The target was an ArnR1-like winged helix-turn-helix domain-containing protein from unclassified Theionarchaea: MAQKRRLRILAGRVATREILETIVESERAQYKDFIGYASISSINLRLREMETCGLIEHHMSREEKREEWYTPTEAGIQFSKQLKQIDELDERISQE

The starting binder was an antibody Fv, numbered sequentially along each chain: VH: QVQLQQSGPELVKPGASVKMSCKASGYNFTIKYIGWVKQRTGQGLEWIGEIIFKDGDTYYNEKFKDKATLTADKSSNTAYMQLSSLTSEDSAVYFCARWRAIKGFAFVYWGQGTTVTVSS VL: DIELTQSPASLSASVGETVTITCRASGNINGYLAWYQQKQGKSPQLLVYKASNLMDGVPSRFSGSGSGTQYSLKINSLQPEDFGSYYCQHSYGLFPTTFGGGTKLEIK

Folding the sequences together gives this model.
């Protein structure tokens, strides 16, 4: 398969903005922080897609507690800023 | 620029308590968490614990769990540490610090330190 | 819990020399190791993060390296302003975080 333009596709997906912004803002987000942004299956797919694109890192404790958390990369921070700018432009255009 | 401003030095008697503060300021920067570090004169750095402003969750080094109490005030961007039942071993400089995930959770921002002196 | 063993505890060297400080972790820390410089009476300052990445403004004579359990900070062409204490630190987002015991670098 040819290389995908994954960021363009991801930008249009459900919960991308909410999940990524949560991770970027907290710098250490847990899965529970994403509940309510979309269905569980959609959240799980977005997290996998963002990790594959290098926007976030997934961390997991191998201890009995099995804690997990998500952190942003520099690319994830940059992409979140771009998405926010697009959303702000859309809101401005809609009001005109 | 992010700045962590700590409260001034404290001279206290053994057995007393002391509460110090760490206030964050900076352009478009909101404190999400603050770590605390102890340094006795001529000694190394010891991590005390961390507070997360979002929900007030705290994590303590086991050595300090009965000594330190961490609290935070989101509205003023201020974290607090109270030290109880002070002894001469508590005489130290106490730093607040904030890590960044993109810096591998290293402490990027440091307060200037609060010196606590427990007089015998 | 991960323990960090930093060595040497103290080091004397002349201006222009190259020095190396080591930090050994009791378990694999996957490159999540930081190095700090602390001048007498001042706060620590971050020099290196994630083992090998220099903070902005840190002179290029400083370099970090290592992986797994073995990490080093190297200072080439030592300058008078480099004297002070150096600490390694580990955190992987789980608590507790840990510091090495420190290295006092004295310039002669």
């Amino acid at each position: 398969m040819a290389q995908k333009r994954r960021l363009r596709i991801l930008a249009g997906r459900v919960a991308t903005r909410e999940i990524l912004e949560t991770i970027v803002e907290s710098e250490r987000a847990q899965y529970k922080d994403f509940i309510g942004y979309a269905s569980i299956s959609s959240i799980n797919l977005r997290l996998r897609e963002m990790e594959t694109c290098g926007l976030i890192e997934h961390h997991m404790s191998r201890e009995e507690k099995r804690e997990e958390w998500y952190t942003p990369t520099e690319a994830g921070i940059q992409f979140s800023k771009q998405l926010k700018q697009i959303d702000e432009l859309d809101e401005r255009i809609s009001q005109e | 620029q992010v700045q962590l401003q700590q409260s001034g030095p404290e001279l206290v008697k053994p057995g007393a308590s002391v509460k110090m503060s760490c206030k964050a300021s900076g352009y478009n920067f909101t404190i999400k968490y603050i770590g605390w570090v102890k340094q006795r004169t001529g000694q190394g750095l010891e991590w005390i614990g961390e507070i997360i402003f979002k929900d007030g969750d705290t994590y303590y080094n086991e050595k300090f769990k009965d000594k330190a109490t961490l609290t935070a005030d989101k509205s003023s961007n201020t974290a607090y540490m109270q030290l109880s039942s002070l002894t001469s071993e508590d005489s130290a400089v106490y730093f607040c610090a904030r890590w960044r995930a993109i810096k591998g959770f290293a402490f990027v921002y440091w307060g200037q330190g609060t010196t606590v002196t427990v007089s015998s | 819990d991960i323990e960090l063993t930093q060595s040497p505890a103290s080091l004397s060297a002349s201006v222009g020399e190259t020095v190396t400080i080591t930090c050994r972790a009791s378990g694999n820390i996957n490159g999540y190791l930081a190095w700090y410089q602390q001048k007498q009476g001042k706060s620590p300052q971050l020099l290196v993060y994630k083992a090998s990445n220099l903070m902005d403004g840190v002179p290029s004579r400083f370099s970090g390296s290592g992986s797994g359990t073995q990490y080093s900070l190297k200072i080439n062409s030592l300058q008078p302003e480099d004297f002070g204490s150096y600490y390694c630190q580990h955190s992987y987002g789980l608590f507790p975080t840990t510091f090495g015991g420190g290295t006092k670098l004295e310039i002669k």

The site spanned the target's loop at Glu27 and Arg28, a stretch from Glu57 to Trp69, and a patch from Thr71 to Ile77. Every structure and binding outcome here was computed rather than measured.

The first candidate swapped heavy arginine 98 to glutamine and light phenylalanine 95 to tyrosine. The arginine had formed a salt bridge with target Glu27, and the phenylalanine had rested against target Arg28. The pair was predicted to weaken binding. No reliable complex emerged, but losing a charge opposite the glutamate was a plausible cause.

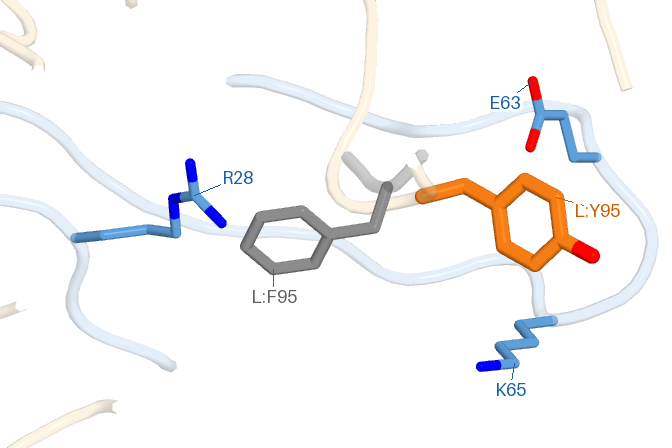
Light phenylalanine 95 (gray) to tyrosine (orange), with target Arg28, Glu63 and Lys65 (blue). In every panel, a dashed line is a polar contact in that particular model; only those that persist from model to model count as bonds in the text.

Next came heavy glutamate 50 to tyrosine and heavy arginine 100 to tyrosine, replacing the salt-bridge partners of target Arg28 and Glu27, respectively. Binding was predicted to weaken, and the antibody's placement was uncertain. Tyrosine can form hydrogen bonds, but probably could not stand in for these charges.

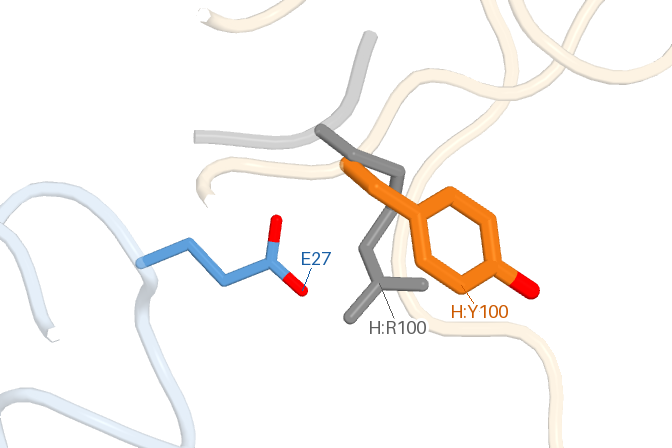
Heavy arginine 100 to tyrosine, with target Glu27.

The third candidate combined heavy aspartate 55 to asparagine, light tyrosine 32 to glutamine and light leucine 94 to aspartate. The first had no lasting contact, the tyrosine had hydrogen-bonded to target Glu57, and the leucine had lain against target Ser61 and Trp69. This set was predicted to strengthen binding and became the current lead. Light Asp94 still touched target Trp69 and formed a salt bridge with target Arg62, which also gained a hydrogen bond from light His90. These polar contacts may have outweighed losing the tyrosine's bond and a bridge between heavy Lys54 and target Asp33.

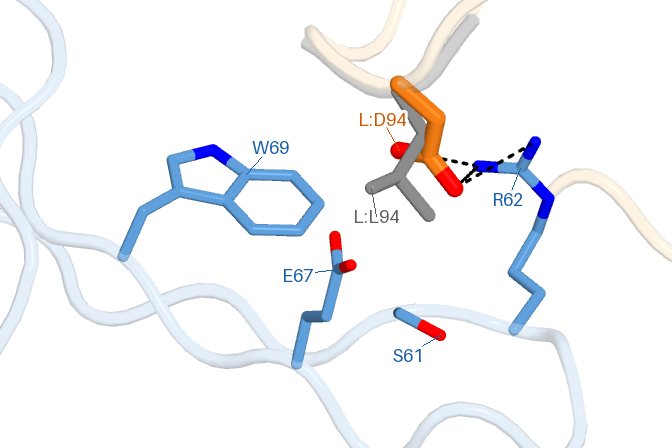
Light leucine 94 to aspartate, with target Ser61, Arg62 and Trp69.

Onto that lead went heavy alanine 101 to serine, heavy lysine 103 to aspartate and light asparagine 28 to glutamine. The alanine had nestled against target Glu27 and Thr71, the lysine had grazed target Glu74, and the asparagine had no regular partner. Predicted binding weakened sharply, with no dependable geometry. An added acid near the target's glutamates may have been repelled.

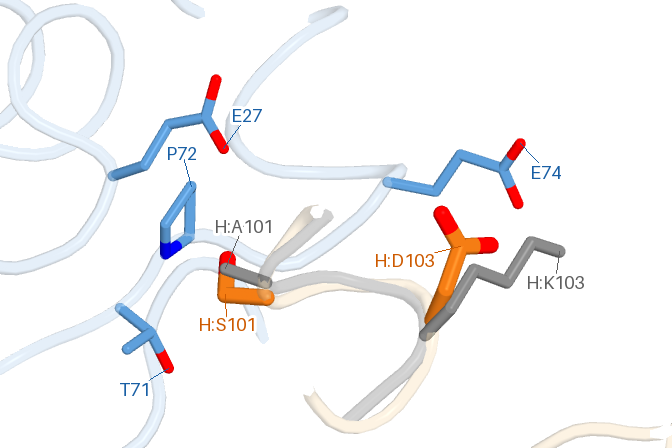
Heavy alanine 101 to serine and lysine 103 to aspartate, with target Glu27, Thr71 and Glu74.

Heavy lysine 103 to proline, beside target Glu74, was then paired with light aspartate 94 to leucine, at the bridge to target Arg62. Binding was predicted to weaken greatly. The contacts could not be resolved, though proline may have distorted the heavy loop while leucine gave up a charge pair.

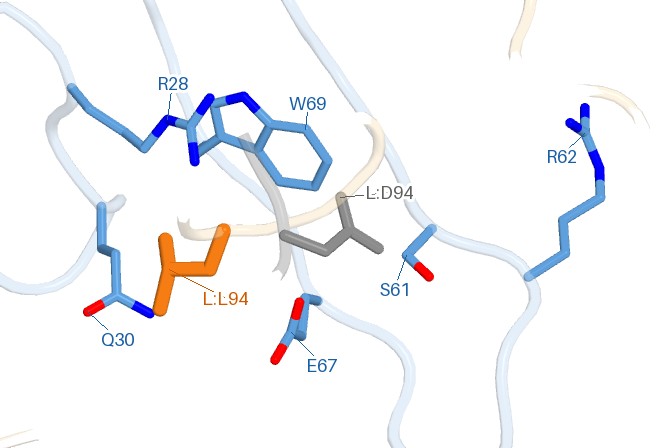
Light aspartate 94 to leucine, with target Ser61, Arg62 and Trp69.

The sixth candidate made three heavy swaps: glutamate 50 to glycine, alanine 101 to valine and phenylalanine 105 to isoleucine. Between them, the originals had held target Glu27, Arg28 and Thr71. Much weaker binding was predicted, without a trustworthy structure. Losing the glutamate's bridge and crowding the alanine's niche were both possible causes.

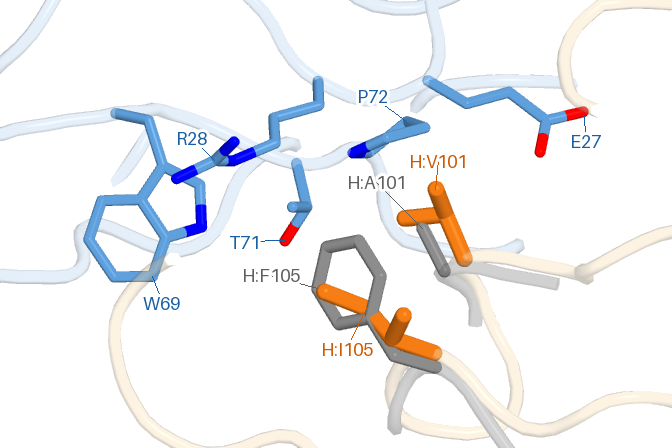
Heavy alanine 101 to valine and phenylalanine 105 to isoleucine, with target Glu27, Arg28 and Thr71.

Light tyrosine 92 to glutamine came with light aspartate 94 to methionine. Both originals had contacted target Arg62 and Trp69, and the tyrosine also reached target His59 and the Met60 backbone. Predicted binding stayed about the same, so the current lead was kept. The methionine leaned on target Trp69 and the glutamine only brushed it. Nonpolar packing perhaps offset the lost bonds, suggesting that the salt bridge was dispensable.

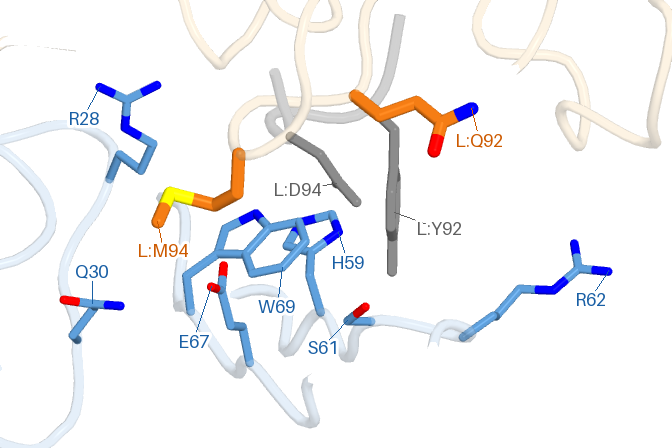
Light aspartate 94 to methionine and tyrosine 92 to glutamine, with target His59, Arg62 and Trp69.

The eighth candidate took heavy asparagine 28 to aspartate, heavy phenylalanine 105 to tyrosine and light aspartate 94 to leucine. The asparagine had no stable contact, the ring had touched target Arg28 and Thr71, and the aspartate had bridged to target Arg62. The swaps were predicted to weaken binding severely. No clear complex explained why, although light Leu94 had now featured in two large losses.

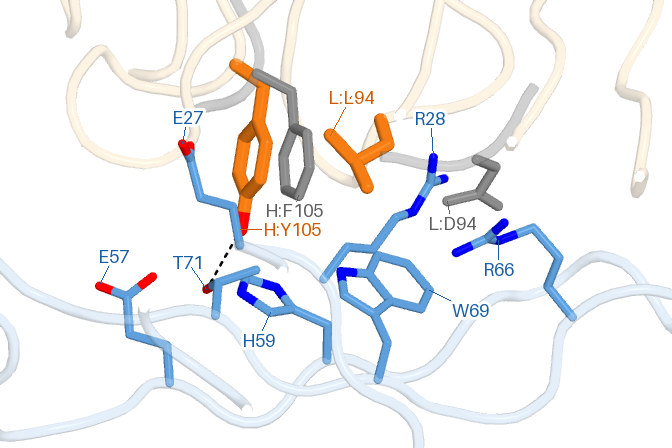
Heavy phenylalanine 105 to tyrosine and light aspartate 94 to leucine, with target Arg28, Trp69 and Thr71.

Heavy arginine 98 to asparagine, heavy alanine 101 to histidine and light phenylalanine 95 to tyrosine followed, altering two partners of target Glu27 and one of target Arg28. Modelled binding became far weaker, and the arrangement was unresolved. The missing charge, or a ring in place of alanine's methyl group, could have been responsible.

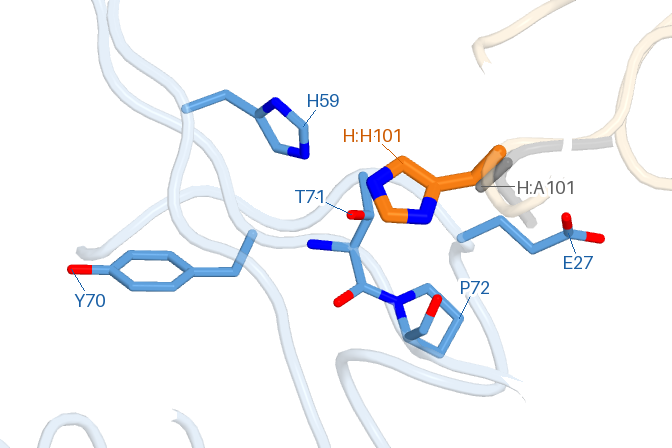
Heavy alanine 101 to histidine, overlaid on the earlier design's pose, with target Glu27, Thr71 and Pro72.

The tenth candidate carried heavy phenylalanine 105 to tryptophan, light tyrosine 92 to glutamine and light aspartate 94 to valine. The phenylalanine had met target Arg28 and Thr71, and both light residues had met target Arg62 and Trp69. A large weakening was predicted, with no reliable placement. Since light Gln92 had been tolerated once, suspicion fell on the bulky tryptophan or the branched valine.

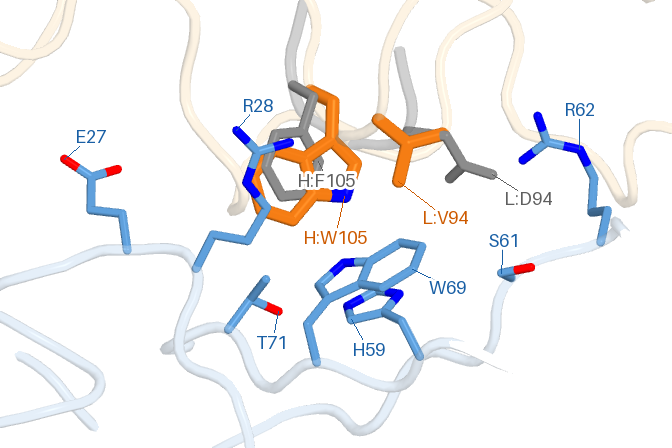
Heavy phenylalanine 105 to tryptophan and light aspartate 94 to valine, overlaid on the earlier design's pose, with target Arg28, Arg62 and Trp69.

Three heavy swaps came next: lysine 32 to asparagine, isoleucine 102 to leucine and phenylalanine 105 to methionine. Their respective target partners had been Glu25, Thr73 with Glu74, and Arg28 with Thr71. Binding was predicted to weaken. The leucine added target Ile77, but the asparagine lost target Glu25, the methionine lost target Thr71, and the light chain shed bonds to target Met60 and Arg62. Those losses probably outweighed the extra packing.

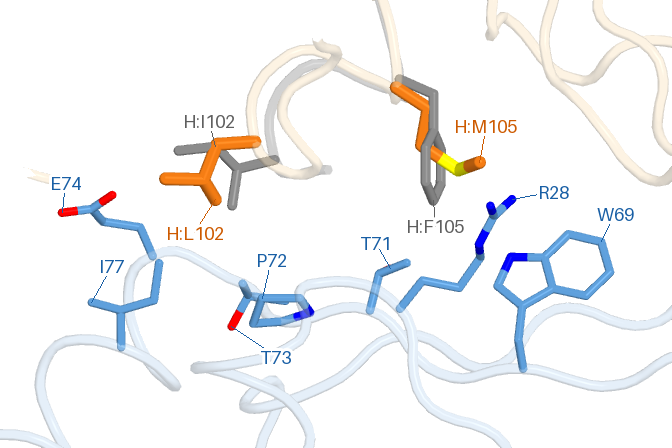
Heavy isoleucine 102 to leucine and phenylalanine 105 to methionine, with target Arg28, Thr71, Thr73 and Ile77.

Heavy arginine 98 to threonine and light phenylalanine 95 to tyrosine revisited the contacts with target Glu27 and Arg28. They were predicted to weaken binding greatly and gave no credible complex. The lost bridge was again a likely cause, but the tyrosine had accompanied every swap of this arginine so far, so their effects could not be separated.

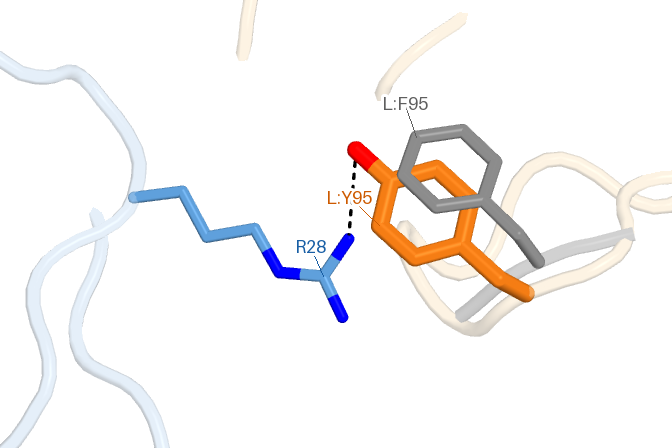
Light phenylalanine 95 to tyrosine, with target Arg28.

The thirteenth candidate swapped heavy isoleucine 52 to valine and light serine 91 to proline. Neither original had consistently touched the target. Binding was predicted to strengthen, making this the current lead. The new residues made no lasting contact either, and light Asp94 lost its bridge and approached the like-charged target Glu67. The contacts did not explain the gain, though proline may have stiffened the light loop.

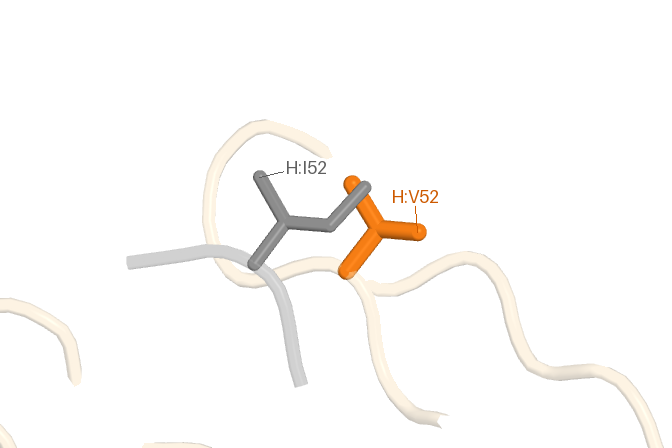
Heavy isoleucine 52 to valine, with no target residue close enough to draw.

Heavy isoleucine 102 to valine was then tried with light tyrosine 92 to glycine. In this lead, the isoleucine had touched target Ile77, and the tyrosine target Met60, Arg62 and Trp69. The prediction was for much weaker binding. Valine settled against target Pro72, Thr73 and Glu74, while glycine held nothing and light His90 lost target Arg62. Removing the whole side chain may have loosened the loop in a way glutamine had not.

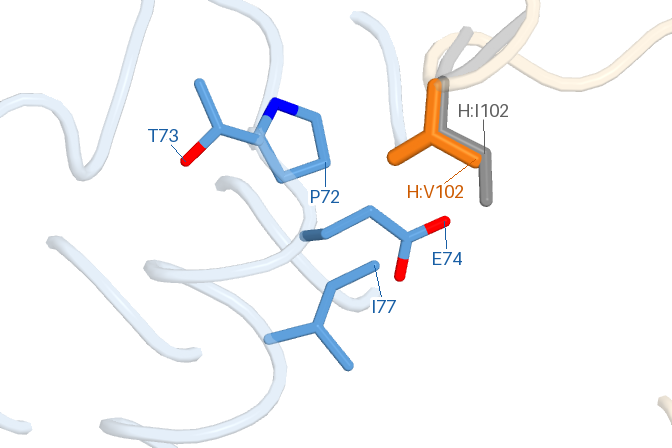
Heavy isoleucine 102 to valine, with target Pro72, Thr73, Glu74 and Ile77.

The fifteenth candidate changed heavy isoleucine 34 to methionine, heavy lysine 103 to tyrosine and heavy phenylalanine 105 to glutamate. Only the phenylalanine had been in steady contact, with target Arg28 and Thr71. The set was predicted to strengthen binding and became the current lead. Heavy Glu105 joined heavy Glu50 in bridging to target Arg28, while the other two new residues stayed out of regular contact. Arginine can engage two carboxylates at once, a likely benefit, although this swap was never tested alone.

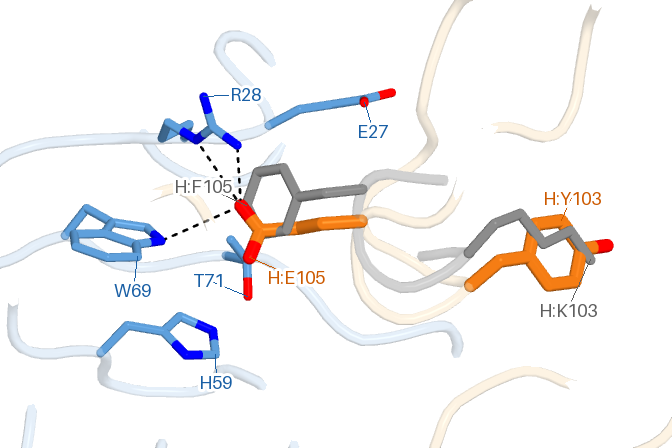
Heavy phenylalanine 105 to glutamate and lysine 103 to tyrosine, with target Glu27, Arg28 and Thr71.

Another heavy set took glutamate 50 to tyrosine, arginine 98 to phenylalanine and isoleucine 102 to tyrosine. The first two had bridged to target Arg28 and Glu27, and the isoleucine had skimmed the patch around target Thr73. Binding was predicted to weaken steeply. No convincing complex formed, plausibly because two charge pairs vanished together.

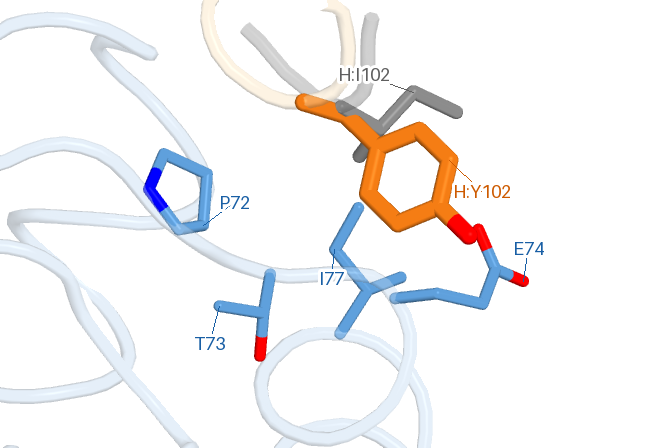
Heavy isoleucine 102 to tyrosine, overlaid on the earlier design's pose, with target Pro72, Thr73, Glu74 and Ile77.

Heavy isoleucine 102 to valine, at that same patch, was paired with heavy tyrosine 103 to proline, which replaced a residue with no lasting contact. Predicted binding weakened greatly, and the contacts were uncertain. Each swap had appeared in an earlier large loss, and either might have reshaped the loop.

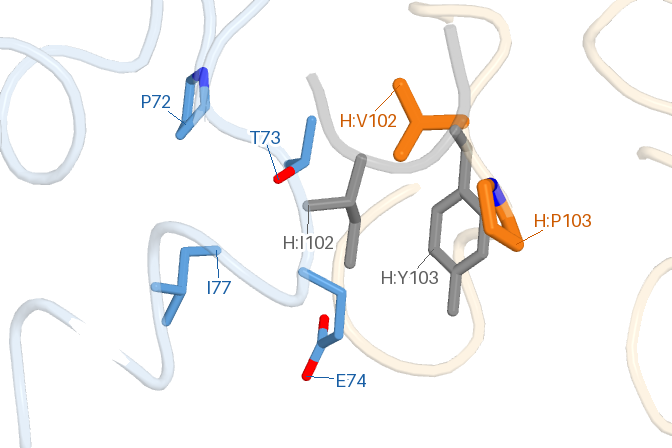
Heavy isoleucine 102 to valine and tyrosine 103 to proline, overlaid on the earlier design's pose, with target Pro72, Thr73, Glu74 and Ile77.

The best design overall was the fifteenth candidate: VH: QVQLQQSGPELVKPGASVKMSCKASGYNFTIKYMGWVKQRTGQGLEWIGEIVFKNGDTYYNEKFKDKATLTADKSSNTAYMQLSSLTSEDSAVYFCARWRAIYGEAFVYWGQGTTVTVSS VL: DIELTQSPASLSASVGETVTITCRASGNINGQLAWYQQKQGKSPQLLVYKASNLMDGVPSRFSGSGSGTQYSLKINSLQPEDFGSYYCQHPYGDFPTTFGGGTKLEIK

It carried heavy Met34, Val52, Asn55, Tyr103 and Glu105, and light Gln32, Pro91 and Asp94. It was predicted to bind far more strongly than the starting antibody, with moderate confidence in the modelled interface.

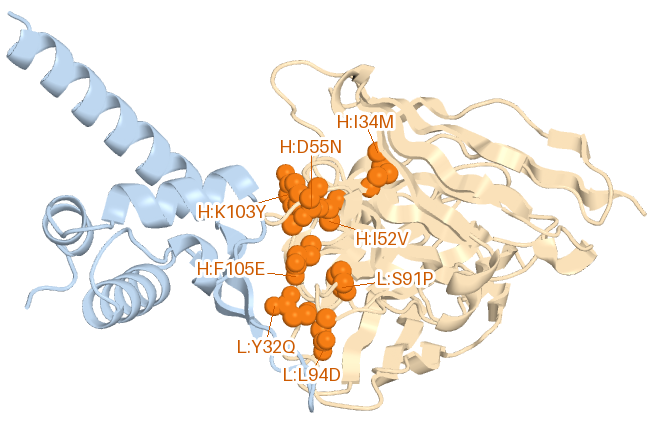
The final complex, with the target pale blue, the binder pale orange and side chains that differ from the start as orange spheres.

The predictions favored a binder that matched the target's charges: arginines at heavy 98 and 100 for target Glu27, and glutamates at heavy 50 and 105 for target Arg28. Around target Arg62 and Trp69, they favored polar light His90, aromatic light Tyr92 and acidic light Asp94, although glutamine and methionine together could replace the latter two. They also favored keeping a small alanine at heavy 101, isoleucine at heavy 102 and phenylalanine at light 95. The swaps to avoid, all judged in combination, were neutral replacements at heavy 50, 98 or 100, proline or aspartate at heavy 103, glycine at light 92, and leucine or valine at light 94.